The target is endonuclease I from Hyphomicrobiales, and the sequence used may represent only one domain of the protein. The binder is a nanobody (VHH) of 124 residues.

Target sequence: MLSTWSRIQESLFRRAAHPGSYNEAKRLLYNQLDDSASLYCGCTLDLRARTFDATDCGYVPRNDNDRAKRVEVEHVVPAFWLDKFHTGPTCWIKADACGSARECCLANDARFRDAHNDLVNLYPAIGELNGDRSNLPYGQIDGEARVYGQCDFEIDANLDLAEPRDDVRGDIARVYFYMSAAYGLTFPADLKAMLDEWNASDPVSPSEVTRNDNIRAVQGHANDLVSK

Starting nanobody: QVQLQESGGGLVQTGGSLRLSCKASGRTIDIFRMAWSRQAPGKQREFVASISRSDGRTYYSGSVKGRFTVSRDNAKETVYLQMNDLKPEDSAVYYCAARNIFRIKATADEYDYWGRGTQVTVSS

Structure prediction before any mutation:
Amino acid sequence: MLSTWSRIQESLFRRAAHPGSYNEAKRLLYNQLDDSASLYCGCTLDLRARTFDATDCGYVPRNDNDRAKRVEVEHVVPAFWLDKFHTGPTCWIKADACGSARECCLANDARFRDAHNDLVNLYPAIGELNGDRSNLPYGQIDGEARVYGQCDFEIDANLDLAEPRDDVRGDIARVYFYMSAAYGLTFPADLKAMLDEWNASDPVSPSEVTRNDNIRAVQGHANDLVSK
Amino acid sequence: QVQLQESGGGLVQTGGSLRLSCKASGRTIDIFRMAWSRQAPGKQREFVASISRSDGRTYYSGSVKGRFTVSRDNAKETVYLQMNDLKPEDSAVYYCAARNIFRIKATADEYDYWGRGTQVTVSS
């Protein structure tokens, strides 16, 4: 006969298959994961303290702004694209009962909510770069203009592209493929082709495996492309 | 597949104003960078203005900067070109163009979809 405590533990595990809210997903990221470097600049990160060291990565803010001084949570597949790349009915509709289009998706669409809060898609980033990336597609940008000091992250507003550093391109590609399979997303052909190239040229790293194992421990599932 | 339809062209005197509209159908413009180009008889088509998809930044050719304003209204699936202080050299067929931002290998001046154009004629 199972104890009352054992039944409570089983019920809690079954219910915690996804973080229950975005605030809970962020809390789990900051308190339970151990990412040691910020996504776009690779700055040494203290995830528990939500701080980073700009000197070891050479990051210099483009502007004097408060977002340049803090860590934020980046959606690698942006929230807008979680609806836009899905072939089902859109939830991205502003309404008085729920607020912005994003808030309405979170309120009314369980698939969107699960995708939005999935830790596989959430990375710590410097706030300025999170904001400047916005929901731009990733791409490759020819040229040498770095506007964040030595940080190897480029934005081209004329192309509407963001170019991440080489070291995270495979990580990003594997996140996209996971999100496609898990949540029924269909990416445009040029994007998919580039992500295939990134996956092939930047193989799974030890830090990526460690992150994936920590995610599995916390939310009960993770990215199976990483353990291969 | 997006279809683009320009309107608002016509005759106007030097110093006058016109507002061009470009209505999109078939797909929403919220994934497109939008642009205006123009072509006068016997001349190559030239860039006039563009507006980025993501942050609404605008770009203008030197010949129209300060006189023309491009804008977009994604809810109406429409892009506008407000043309002020028109000059005879602004006479041309004006074309609306769109590039899918997920054509990530495209150059800044490549566009995939073009309207049929609208004539603007500025009399002296």
């Amino acid at each position: 006969m199972l104890s009352t405590w054992s039944r409570i533990q089983e019920s809690l595990f079954r219910r915690a298959a996804h973080p229950g809210s975005y605030n809970e997903a962020k809390r789990l990221l900051y308190n339970q994961l151990d990412d040691s470097a910020s996504l776009y600049c690779g700055c040494t990160l203290d995830l528990r303290a939500r701080t980073f060291d700009a000197t070891d990565c050479g990051y210099v803010p483009r502007n004097d702004n408060d977002r340049a001084k803090r860590v934020e949570v980046e959606h690698v597949v942006p929230a807008f694209w979680l609806d836009k790349f899905h072939t089902g009915p859109t939830c991205w509709i502003k309404a008085d009962a729920c607020g912005s289009a994003r808030e309405c998706c979170l309120a009314n669409d369980a698939r969107f909510r699960d995708a939005h809060n999935d830790l596989v898609n959430l990375y710590p980033a410097i706030g300025e770069l999170n904001g400047d990336r916005s929901n731009l597609p990733y791409g490759q940008i020819d040229g040498e203009a770095r506007v964040y000091g030595q940080c190897d992250f480029e934005i081209d507003a004329n192309l509407d592209l963001a170019e991440p550093r080489d070291d995270v391109r495979g990580d990003i590609a594997r996140v996209y493929f996971y999100m496609s399979a898990a949540y029924g997303l269909t990416f445009p052909a040029d994007l998919k082709a580039m992500l295939d190239e990134w996956n092939a040229s930047d193989p799974v790293s030890p830090s990526e495996v460690t992150r994936n194992d920590n995610i599995r421990a916390v939310q009960g599932h993770a990215n199976d492309l990483v353990s291969k | 597949q997006v279809q683009l339809q320009e309107s608002g062209g016509g005759l106007v005197q030097t110093g006058g104003s016109l507002r061009l509209s470009c209505k999109a159908s078939g797909r929403t413009i919220d994934i497109f960078r939008m642009a205006w180009s123009r072509q006068a008889p016997g001349k190559q088509r030239e860039f006039v203005a563009s507006i980025s998809r993501s942050d609404g930044r605008t770009y203008y050719s030197g010949s129209v900067k300060g006189r023309f304003t491009v804008s977009r209204d994604n809810a109406k699936e429409t892009v506008y070109l407000q043309m002020n202080d028109l000059k005879p050299e602004d006479s041309a067929v004006y074309y609306c163009a769109a590039r899918n931002i997920f054509r990530i290998k495209a150059t800044a001046d490549e566009y995939d979809y073009w309207g049929r154009g609208t004539q603007v004629t500025v009399s002296s």

Both chains are numbered sequentially, without an antibody numbering scheme. On the target, the site comprises a largely hydrophobic helical surface (F80, W81, K84, F85, D190, L191, M194), a stretch from G131 to Y138, and a loop leading into a strand (A157 to L161), which carries the acidic D160. All structures and changes in binding described here are computed, and none is measured in the laboratory. Each variant is built on the running best, initially the starting nanobody, and compared with it.

## R99W in CDR3

The first edit replaces the binder's R99, which forms a hydrogen bond to the backbone of target N158, with tryptophan. The R99W variant is predicted to bind far more weakly than the running best and is set aside.

No reliable binding pose emerges, so no new contacts can be described. A rigid, uncharged indole probably cannot reproduce the reach and hydrogen bonding of arginine.

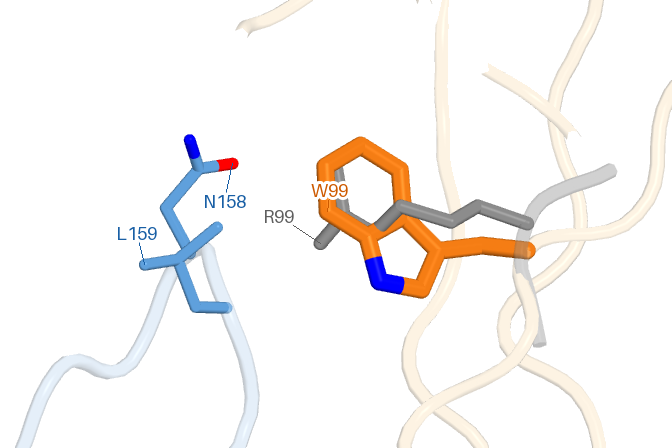
R99W is shown near target N158 and L159, with the old side chain in gray, the new one in orange and target residues in blue. The close-ups each come from a single predicted structure, whose polar contacts are dashed; the text goes by what most predictions agree on, which may be fewer bonds.

## R99F in CDR3

The same arginine, with its bond to the N158 backbone, now becomes phenylalanine. For R99F, predicted binding to the target is much lower, and the running best stands.

The placement of the binder is again uncertain. Since a smaller ring also fares badly, the likelier cause is the loss of arginine's polar, charged tip, rather than the particular bulk of tryptophan.

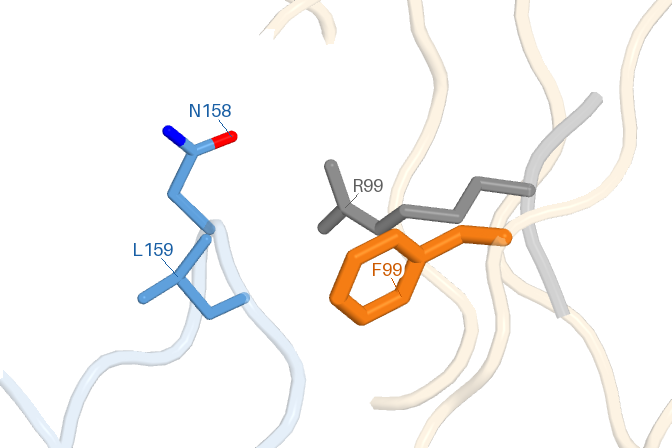
R99F is shown near target N158 and L159.

## R33Y in CDR1

The binder's R33 forms hydrogen bonds to the backbones of target A157 and N158, engages the N158 side chain, and makes a salt bridge with D160. The R33Y variant is set against the running best, and its predicted binding is found to be far inferior, so the arginine stays.

The modelled complex is too uncertain to interpret. Tyrosine can donate a hydrogen bond, but it presumably cannot both span these backbone groups and offset the charge of D160.

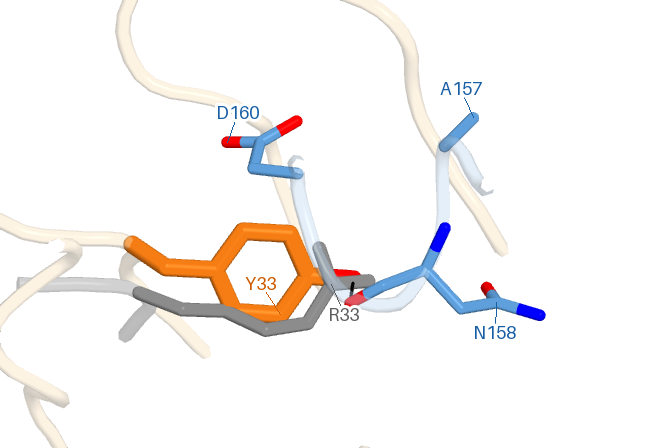
R33Y is shown with target A157, N158 and D160.

## F102L in CDR3

The binder's F102 rests against target W81, F85, P137, P188 and L191. Introducing F102L into the binder raises its predicted affinity, and this variant becomes the running best.

L102 retains these partners except L191, which the binder's I104 now reaches. Elsewhere, binder D30 loses its salt bridge with target K84, and binder R53 leaves W81. The smaller, more flexible leucine may fit this hydrophobic patch more easily while leaving room for I104.

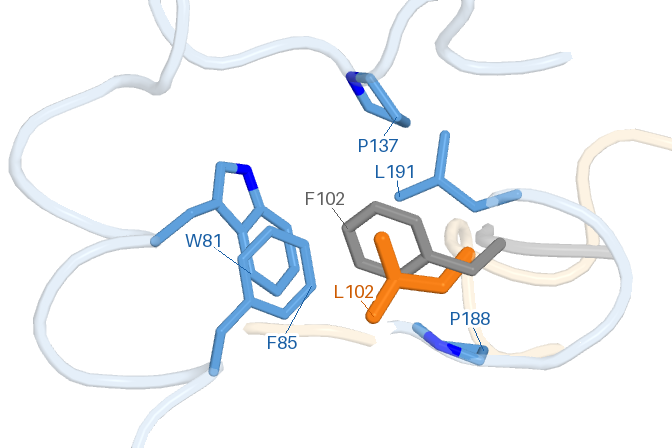
F102L is shown among target W81, F85, P137, P188 and L191.

## D30L in CDR1 and R103H in CDR3

In the running best, D30 lies against target F80, while R103 only grazes target D190. With D30L and R103H together, the variant is predicted to bind about as well as the running best, and neither edit is kept.

L30 still meets F80, and H103 remains at the fringe of D190. Both positions appear tolerant of these replacements, although opposing effects could cancel.

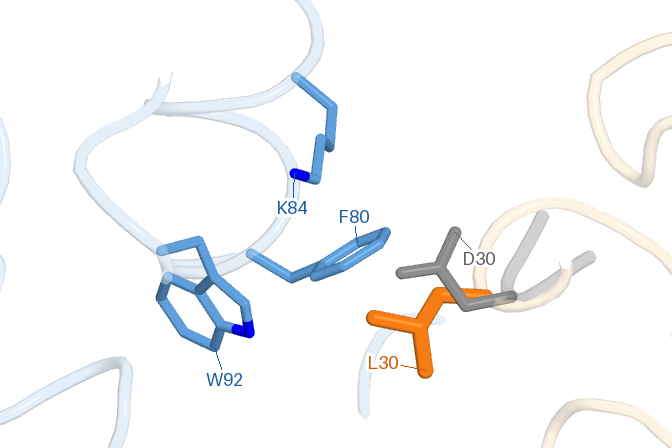
D30L is shown with target F80, K84 and W92.

## S52R in CDR2

The next edit puts arginine in place of S52, which makes only marginal contact with target A157 and D160. For S52R, predicted binding is higher, and the edit joins F102L in the running best.

R52 lies along target L136 and forms a salt bridge with D160, and the binding pose shifts. Binder D30 regains its salt bridge with K84, I31 gains contact with K84, and S54 meets F80, while R33 releases N158. Arginine plausibly suits this spot because its aliphatic stem can cover a leucine while its tip reaches the carboxylate, though the rearrangement may also contribute.

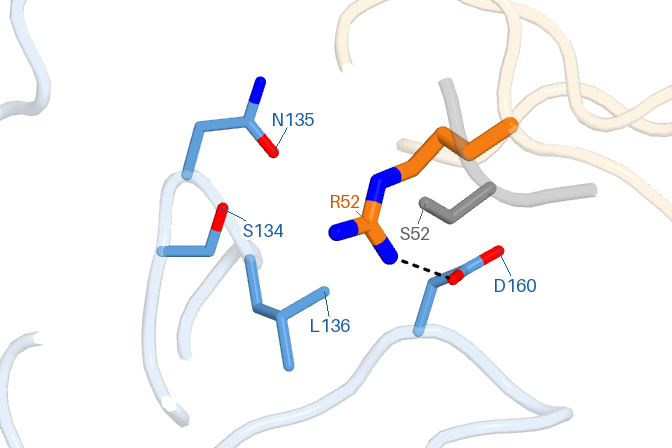
S52R is shown with target S134, N135, L136 and D160, with the old binder laid onto the new pose.

## D30E in CDR1

The binder's D30 now touches target F80 and K84 and is salt-bridged to the latter. The D30E variant is set against the running best, and its predicted binding is essentially indistinguishable, so aspartate remains.

E30 touches both residues but lacks the salt bridge. Together with the earlier leucine, this suggests that position 30 depends little on charge pairing.

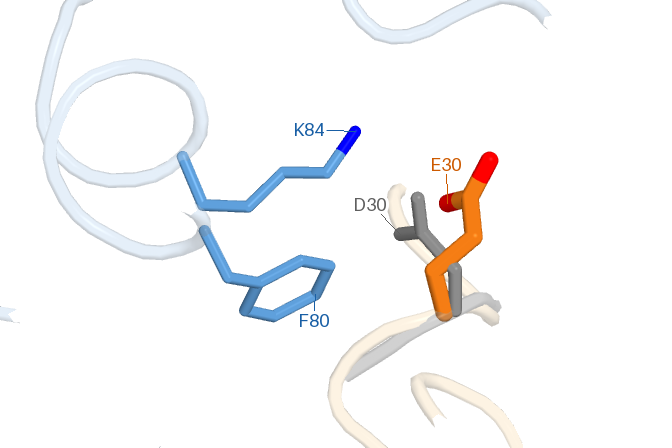
D30E is shown with target F80 and K84.

## R99T in CDR3

In the shifted pose, the binder's R99 bonds to the N158 backbone and also forms a salt bridge with target D160. Introducing R99T sharply lowers the predicted affinity, and the edit is discarded.

The variant has no dependable pose. A small polar residue thus does no better as a substitute than the aromatic ones, which points to a need for arginine's length and positive charge.

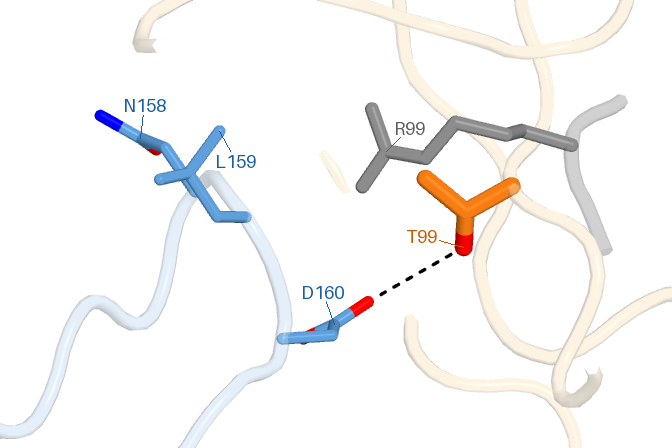
R99T is shown with target N158, L159 and D160.

## S54F in CDR2

The binder's S54 sits against target F80 and forms a hydrogen bond to N135. The S54F variant and the running best are predicted to bind about equally, and serine is retained.

F54 contacts both residues without the hydrogen bond. In CDR3, I104 gains contact with target P137 and L161, and K105 with D190. However, binder R57 loses its bonds to the G131 and D132 backbones, and I104 loses a backbone bond with target Q140. The added packing may simply balance the lost polar interactions.

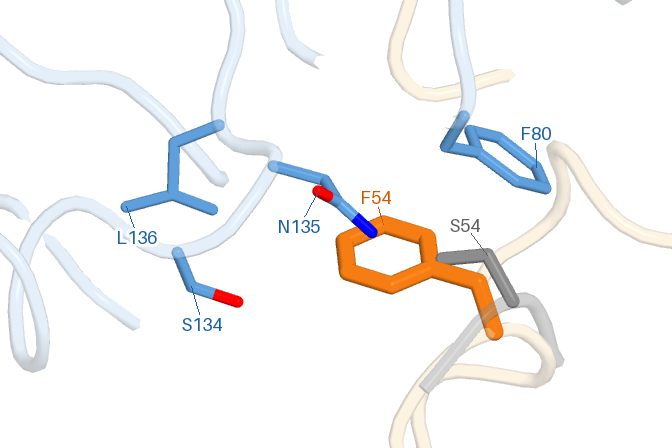
S54F is shown with target F80, S134, N135 and L136.

## R33L in CDR1 and S54D in CDR2

Here R33, which bonds to the A157 backbone and pairs with D160, becomes leucine, and S54, which contacts F80 and N135, becomes aspartate. For R33L with S54D, predicted binding is much lower, and both edits are dropped.

No trustworthy pose is obtained, and the two effects cannot be separated. Losing R33 is a plausible cause, given the R33Y result, but an added negative charge at position 54 could also be unfavorable.

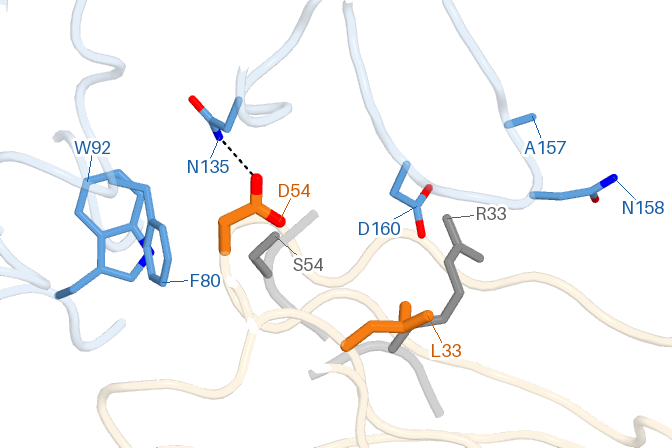
S54D and R33L are shown with target F80, W92, N135, A157, N158 and D160.

## I101L in CDR3

The binder's I101 lies against target W81 and D160. The I101L variant is set against the running best, and its predicted binding proves comparable, so the edit is not adopted.

L101 keeps both partners. Binder S54 gains a backbone hydrogen bond to N135, while D30 leaves F80 and R57 releases the D132 backbone. Hydrophobic volume seems to matter more here than where the side chain branches.

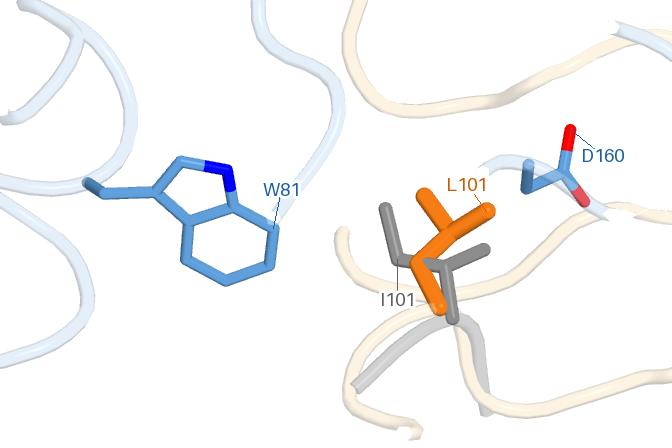
I101L is shown with target W81 and D160.

## D109Y in CDR3

The binder's D109 has no persistent contact with the target. Introducing D109Y leaves the predicted affinity about where it was, and the running best is unchanged.

Y109 just brushes target N158, and binder R99 gains contact with L159. The position is probably too peripheral for an aromatic ring to bury much surface.

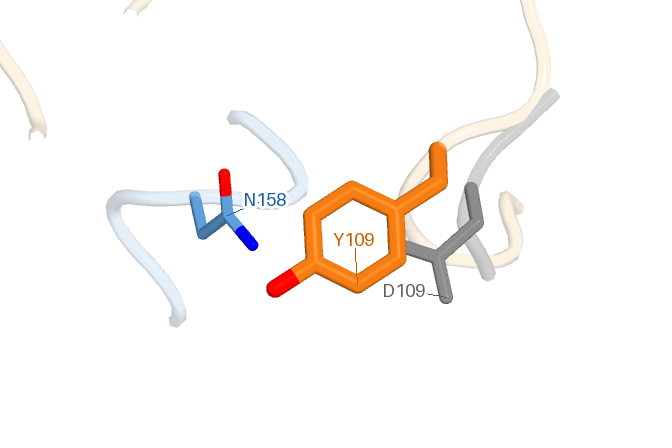
D109Y is shown with target N158.

## R103G in CDR3

The binder's R103 now makes only glancing contact with target P137, Y138 and L161. The R103G variant is predicted to bind far more weakly than the running best and is not carried forward.

G103 makes no lasting contact, and the neighboring I104 loses both its backbone hydrogen bond with Q140 and its contact with L191. The slight contacts of R103 do not explain so large a drop. Because histidine appears tolerated in an earlier paired variant, a reasonable inference is that glycine loosens the loop that positions I104.

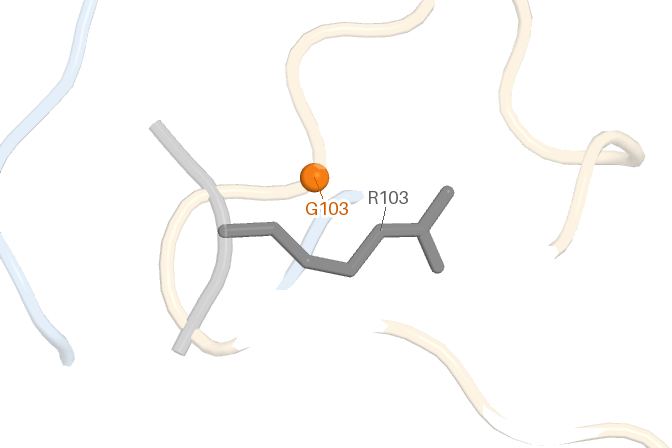
R103G is shown with no target residue close enough to be drawn.

## G56D in CDR2 and A106V in CDR3

The binder's G56 has no stable contact with the target, and A106 only skims target L159 and L161. For G56D with A106V, predicted binding is higher, and both edits enter the running best.

D56 stays clear of the target, whereas V106 settles against L159. Binder R99 also gains L159, S54 gains a backbone bond to N135, and I101 trades D160 for P137. D30 loses F80, and R57 loses the D132 backbone. Better hydrophobic cover of L159 is a plausible explanation, but neither edit is tested alone, and D56 could act through the shape of CDR2.

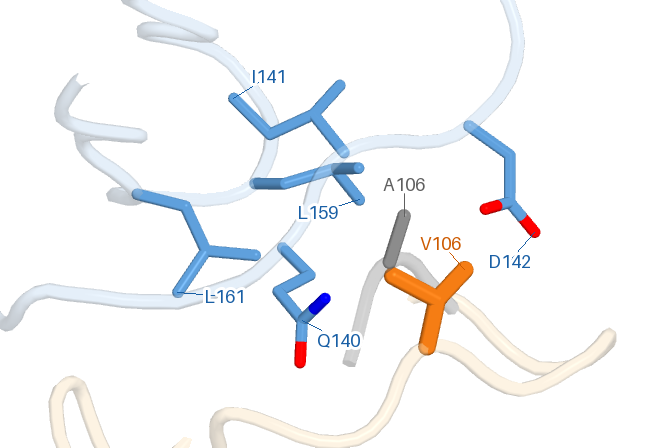
A106V is shown with target Q140, I141, D142, L159 and L161.

## The resulting design

The best design overall carries S52R, G56D, F102L and A106V. It has a confidently modelled interface and is predicted to bind far better than the starting nanobody.

Final nanobody: QVQLQESGGGLVQTGGSLRLSCKASGRTIDIFRMAWSRQAPGKQREFVASIRRSDDRTYYSGSVKGRFTVSRDNAKETVYLQMNDLKPEDSAVYYCAARNILRIKVTADEYDYWGRGTQVTVSS

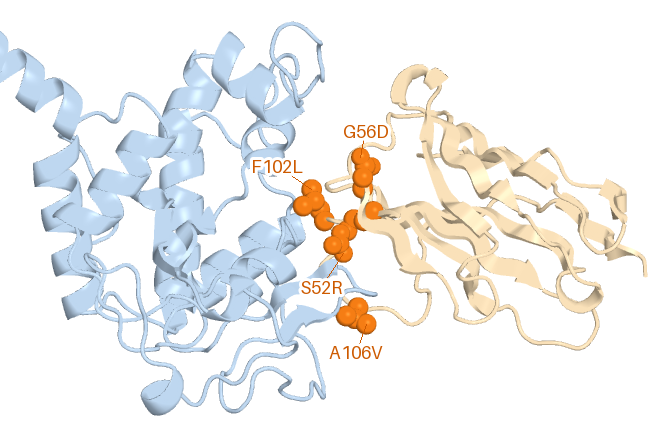
The whole final complex is shown with the target in pale blue, the binder in pale orange and the side chains that differ from the start as orange spheres.

The predictions favor arginines at binder positions 33, 52 and 99, all pairing with target D160, with R33 and R99 also bonding to the backbone at A157 and N158. They also favor aliphatic side chains in CDR3: isoleucine or leucine at 101 against W81, leucine over phenylalanine at 102 against W81, F85 and P188, and possibly valine at 106 against L159. I104, which is never varied, covers the target's P137, L161, L191 and M194. Positions 30, 54 and 109 accept some substitutions without predicted benefit. The changes to avoid are uncharged replacements for R33 or R99, and glycine at 103, where a residue with little direct contact appears to support the loop.